A binder to this barstar family protein from Methyloferula stellata had to cover a surface on which exposed tryptophans lay among carboxylates and loop backbone. The chemical problem was to bury the rings while replacing the hydrogen bonds that their polar neighbors made with water. All structures and outcomes described here were computed, and none was tested experimentally.

Target sequence: MRVIELNAANWKTVGDFYAALLPELGAPEWHGDSVNALVDSMIWGEINQIDPPYRIIVRNVRDLPRDVANELNWVKHGLAKGRADFQARKNYDVVVEFEILD

Starting minibinder, 89 residues: MKEFFKELLEEFFEDEERRFPGFSEDFYPVLVPELKEFLDSLGMDKPDSEEIIERFEISFEAYSPSASNPEALYRMLQRRFIVFLDVFL

The starting binder engaged the target through its third and fourth helices. Its Y63, S66 and M76 lay against target W30, its R55 and R80 paired with target D40, and its C-terminal residues covered target W44. Each mutant was made from, and compared with, the best design so far, the incumbent. All edits were to the binder.

## Mutant 1

Following D45→S/A67→I, predicted binding was enhanced. Position 45, in a loop, made no steady contact before or after. In the loop following helix 3, A67 had not reached the target, whereas isoleucine packed against target W30. Binder S59 also gained a hydrogen bond to target D40, and binder M76 a contact with target I47. Added nonpolar cover for the indole was a plausible cause, although the edits were not separated. Both were carried forward.

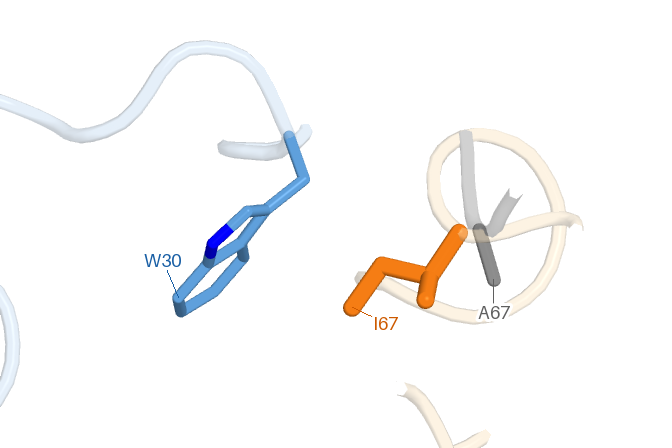
A67→I beside target W30, with the old side chain in gray, the new in orange and target residues in blue. The close-ups each come from a single predicted structure, whose polar contacts are dashed; the text counts only contacts that most of the models share.

## Mutant 2

Y63→H/S66→K/V87→A was expected to strengthen binding. On helix 3, histidine kept the tyrosine's packing against target W30, H31, A37 and I47 and its hydrogen bond to D40, but bonded to the backbone of G32 instead of A37. Lysine, like serine, touched target W30, and added a hydrogen bond to the H31 backbone and a salt bridge with D33. On helix 4, alanine retained target W44 but gave up the valine's contacts with F86 and K90. A better polar match to the target loop probably outweighed this and the loss of binder R55's salt bridge to target D40. The mutant became the incumbent.

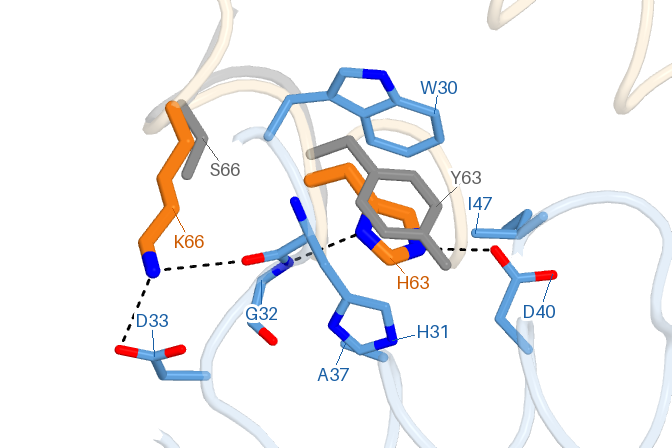
Y63→H/S66→K with target W30, H31, G32, D33 and D40.

## Mutant 3

The edits A62→T/H63→E produced a steep decline in modelled binding. No reliable pose emerged, so only the old contacts could be read. A62 had fitted against target N36 and A37, and H63 had bonded to target D40. Glutamate would have set like charges together while removing a ring from W30, a likely but unproven explanation.

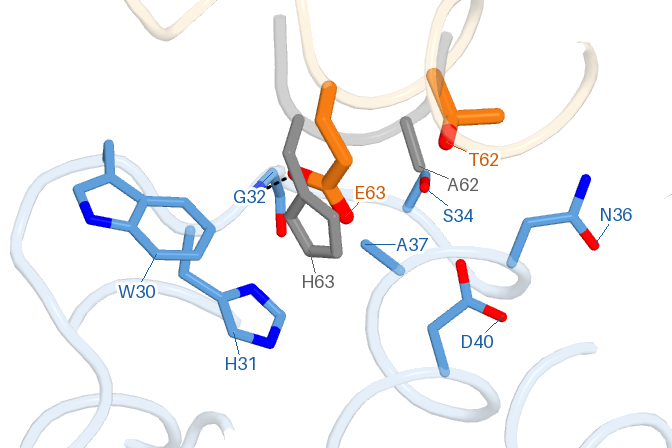
A62→T/H63→E near target W30, N36, A37 and D40.

## Mutant 4

After K2→Y/K66→S, predicted binding was greatly reduced. Position 2 stayed clear of the target. The restored serine still touched target W30 but lost the bonds to H31 and D33, suggesting that the lysine's reach and charge mattered.

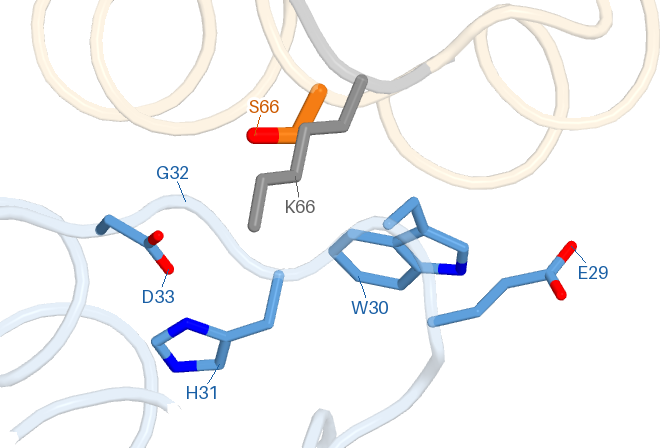
K66→S beside target W30, H31 and D33.

## Mutant 5

R80→Q/F88→I was expected to weaken binding severely. From helix 4, R80 had paired with target D40, hydrogen-bonded to the backbone of D40 and G45, and packed on I47. Glutamine only lay against target W30, isoleucine lost the phenylalanine's contact with target R89, and the binder shifted. A short, neutral amide presumably could not replace a guanidinium group that served several acceptors at once.

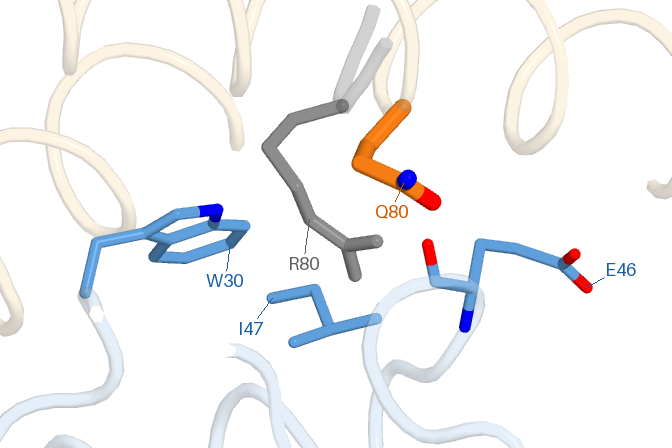
R80→Q near target W30, E46 and I47, with the old binder laid onto the new pose.

## Mutant 6

With E51→N/R55→Y/R80→K, the computed outcome was a large decline. The complex could not be placed with confidence. Binder E51 had paired with target R89, and R55 had rested on target W44. Lysine preserved the charge at 80 but offered fewer hydrogen-bond donors, one possible cause among the three edits.

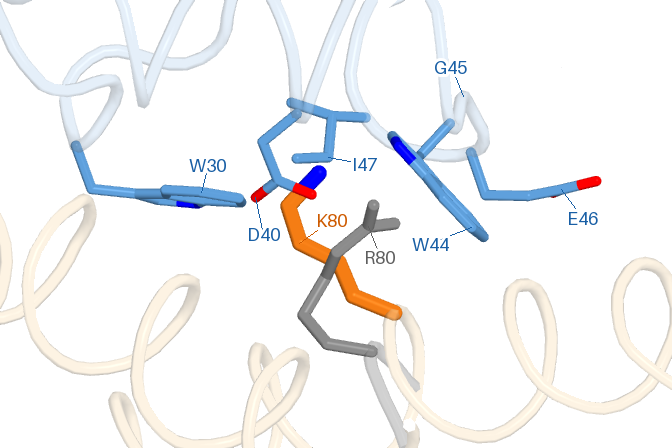
R80→K near target D40, G45 and I47, with the mutant laid onto the incumbent's pose.

## Mutant 7

Following D48→S/K66→N, predicted binding fell sharply. Binder D48, on helix 3, had only grazed target R89 in this comparison, and serine made no steady contact. Asparagine kept the contacts with target W30 and the H31 backbone but could not form the salt bridge to D33, hinting that a neutral donor was insufficient.

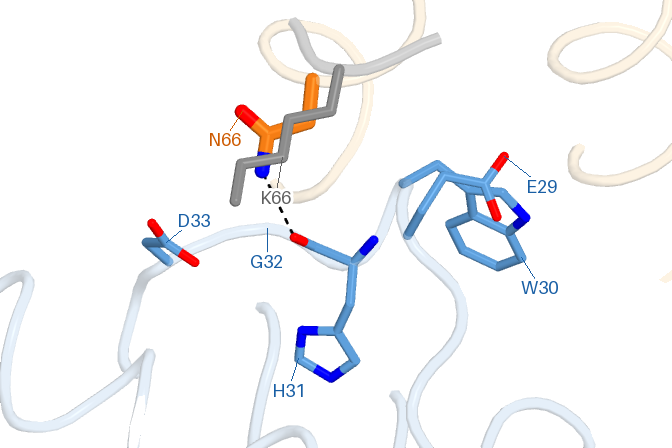
K66→N beside target W30, H31 and D33.

## Mutant 8

L8→R/K46→E was expected to strengthen binding. Neither position, in helices 1 and 3 respectively, touched the target steadily before or after, so the contacts did not explain the gain. Both edits entered the incumbent.

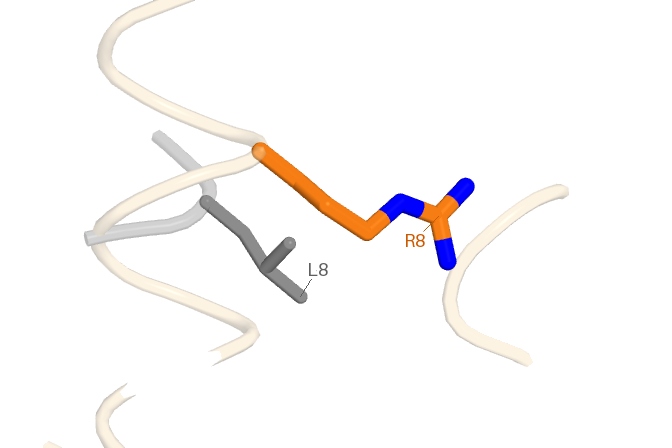
L8→R, with no target residue close enough to be drawn.

## Mutant 9

The edits A62→Y/K66→T/I67→S led to a marked decline in modelled binding. Tyrosine still packed on target N36 and A37. Threonine kept the bond to the target H31 backbone but lost D33 and W30, and serine scarcely reached W30. The binder's D48 and I58 also lost target R89 and N36, respectively. Uncovering the indole probably contributed.

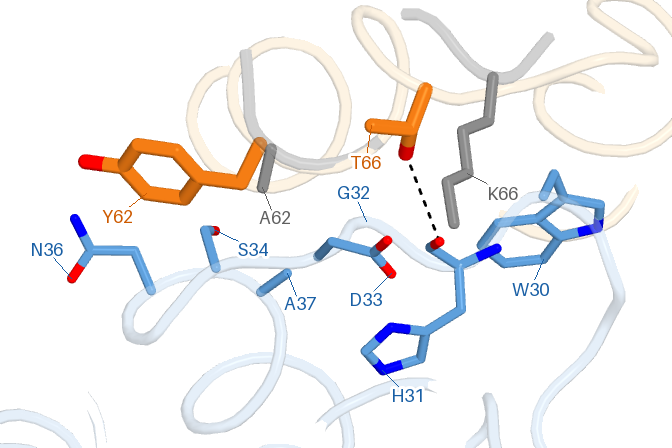
A62→Y/K66→T with target W30, D33, N36 and A37.

## Mutant 10

After R55→N/R80→L/D86→E, predicted binding was much reduced. Asparagine lost target W44, leucine made none of the arginine's contacts around target D40, and position 86 remained marginal to target K90. Binder R79 took up bonds to D40, but a neighboring arginine apparently could not compensate for the two removed.

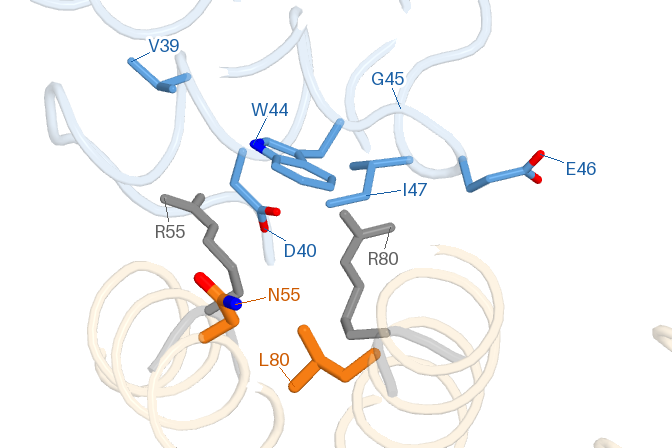
R55→N/R80→L with target D40, W44, G45 and I47.

## Mutant 11

H63→W/F88→W was expected to weaken binding considerably. W88 packed on target R89 as phenylalanine had. W63 kept the histidine's packing and its bond to target D40 but lost that to the G32 backbone, while binder K66 lost its bonds to target H31 and D33. The larger ring may have disturbed the polar fit along this loop.

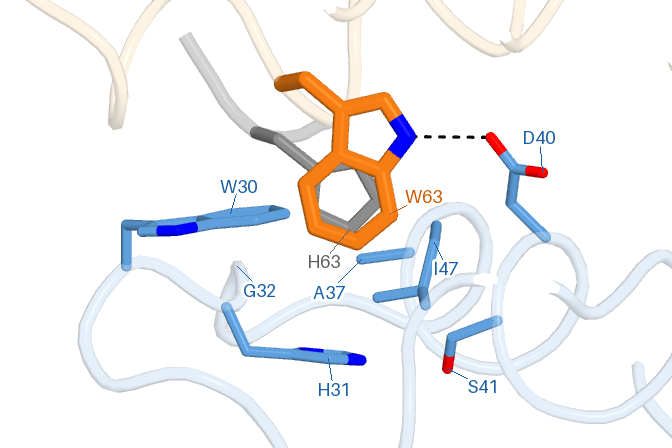
H63→W among target W30, H31, G32 and D40.

## Mutant 12

The binder received F27→Y/P29→Q, and the computed outcome was a decline. These positions, in a loop and in helix 2, had no steady target contact in either form, leaving the loss unexplained.

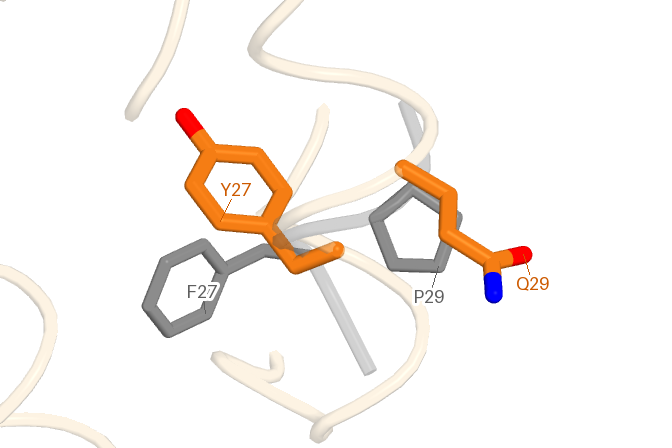
F27→Y/P29→Q, with no target residue close enough to be drawn.

## Mutant 13

Following I67→K/F88→Y, predicted binding was strongly reduced. Lysine made only glancing contact with target W30, and binder K66 also left that ring. Tyrosine exchanged packing on target R89 for a hydrogen bond to K90. Salt bridges formed from binder E51, E54 and R55 while that from D48 broke, but the new pairs seemingly did not offset the lost packing.

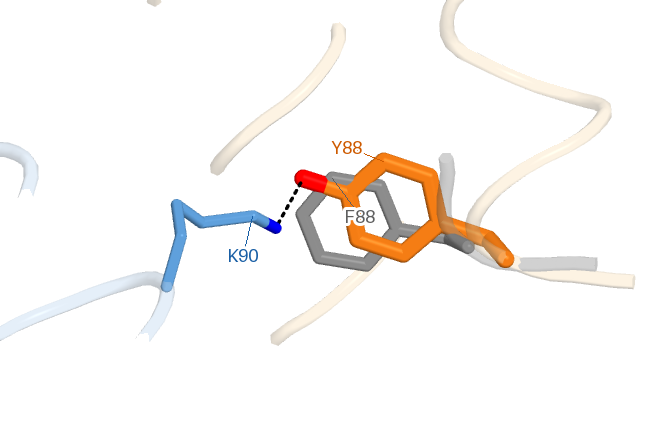
F88→Y beside target K90, with the old binder laid onto the new pose.

## Mutant 14

R55→Y/F88→N was expected to weaken binding greatly. No dependable pose was found. The original residues had packed on target W44 and R89, respectively, so either edit could have loosened this end of the interface.

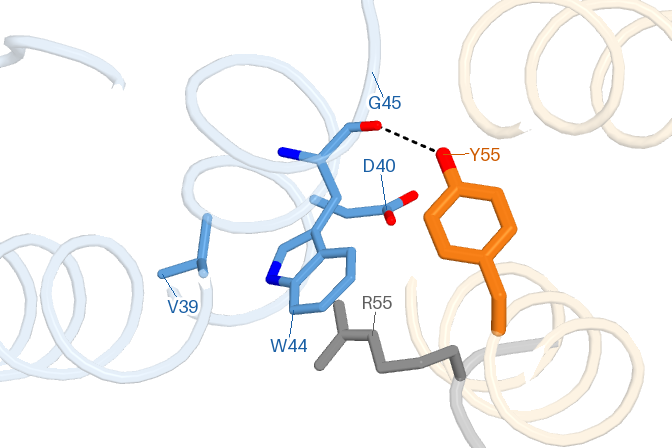
R55→Y near target D40 and W44.

## Mutant 15

With S59→N/K66→R, modelled binding declined steeply. Arginine reproduced the lysine's contacts with target W30, H31 and D33. Asparagine, on helix 3, pressed against target D40 without the serine's hydrogen bond, and binder A62 lost target N36. Crowding at 59 was thus the more visible fault, although a poorer fit of arginine could not be excluded.

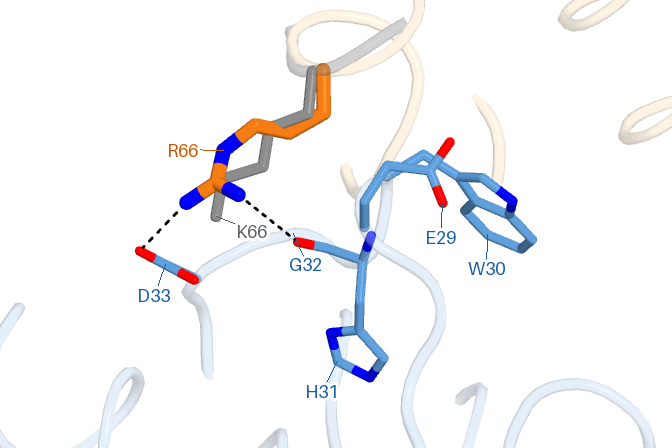
K66→R beside target W30, H31 and D33.

## Mutant 16

After I58→F/I67→T, predicted binding dropped substantially. Phenylalanine, on helix 3, touched target D40 as well as N36, and threonine still met target W30. Despite some new contacts elsewhere, binder D48, K66 and F84 lost target R89, W30 and W44, respectively. Extra bulk at 58 or weaker nonpolar cover at 67 may have unsettled the packing.

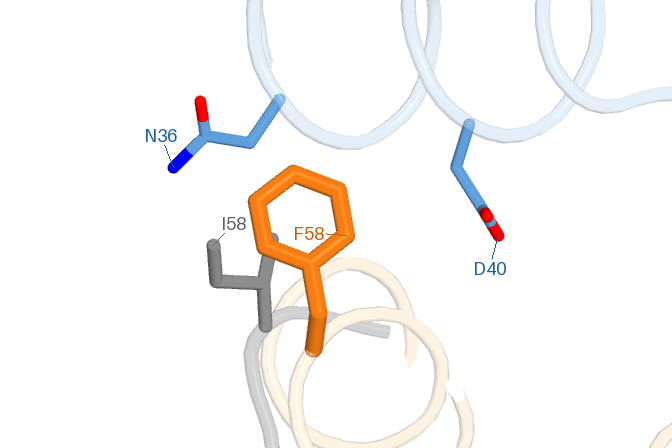
I58→F against target N36 and D40.

## Mutant 17

I52→V/F88→Y was expected to leave binding essentially unchanged, and the incumbent was retained. Position 52, on helix 3, made no steady contact, and tyrosine packed on target R89 as phenylalanine had. This tolerance pointed to I67→K as the likelier cause of the loss in mutant 13.

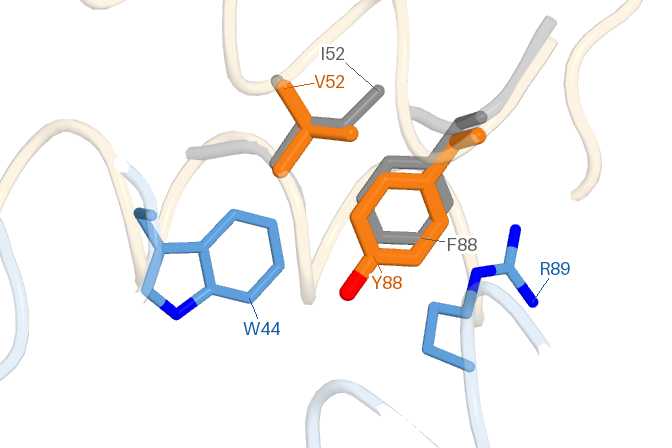
I52→V/F88→Y with target W44 and R89.

## Mutant 18

The edits D48→T/I67→E brought a large decline in computed binding. Threonine lost the salt bridge to target R89, and glutamate hardly touched target W30, although binder F88 gained contact with target W44. A carboxylate was presumably a poor cover for an indole in an already acidic loop.

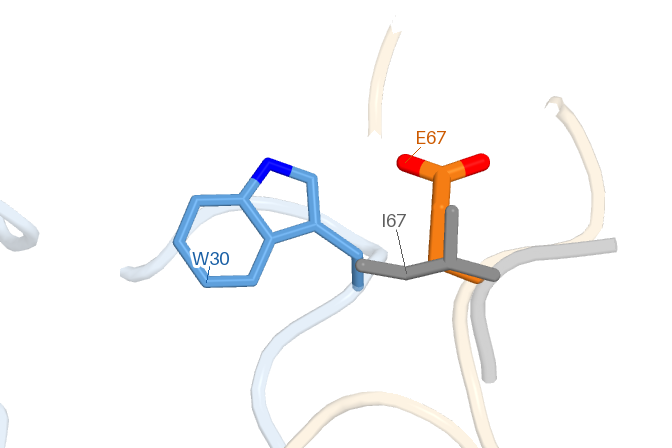
I67→E beside target W30.

## What the target asked of a binder

The best design was mutant 8, predicted to bind far better than the start, with a confidently modelled interface. It carried L8→R/D45→S/K46→E/Y63→H/S66→K/A67→I/V87→A.

Final sequence: MKEFFKERLEEFFEDEERRFPGFSEDFYPVLVPELKEFLDSLGMSEPDSEEIIERFEISFEAHSPKISNPEALYRMLQRRFIVFLDAFL

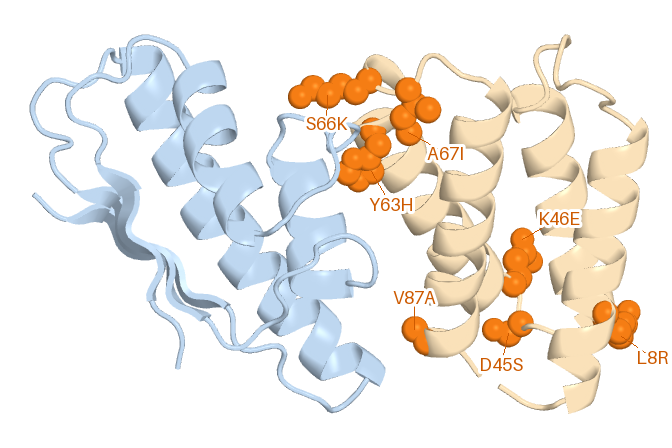
The final complex, with the target in pale blue, the binder in pale orange and side chains differing from the start as orange spheres.

Because edits always came in groups, preferences at single positions remained inferences. The predictions favored nonpolar cover for target W30, from binder I67 and M76, beside a compact hydrogen-bonding ring at 63 and a lysine at 66 that reached target D33 and the loop backbone. Target D40 was best served by donors from binder S59, H63 and R80. Binder I58 and a small residue at 62 fitted against target N36, while R55, F84 and A87 covered target W44. Target R89 took an acid at binder position 48 and phenylalanine or tyrosine at 88.

The predictions disfavored mutants that put polar or charged residues at 67, replaced R55, K66 or R80, enlarged 58, 59 or 62, or placed an acid or tryptophan at 63. Keeping a positive charge at 66 or 80 was not by itself enough to preserve predicted binding.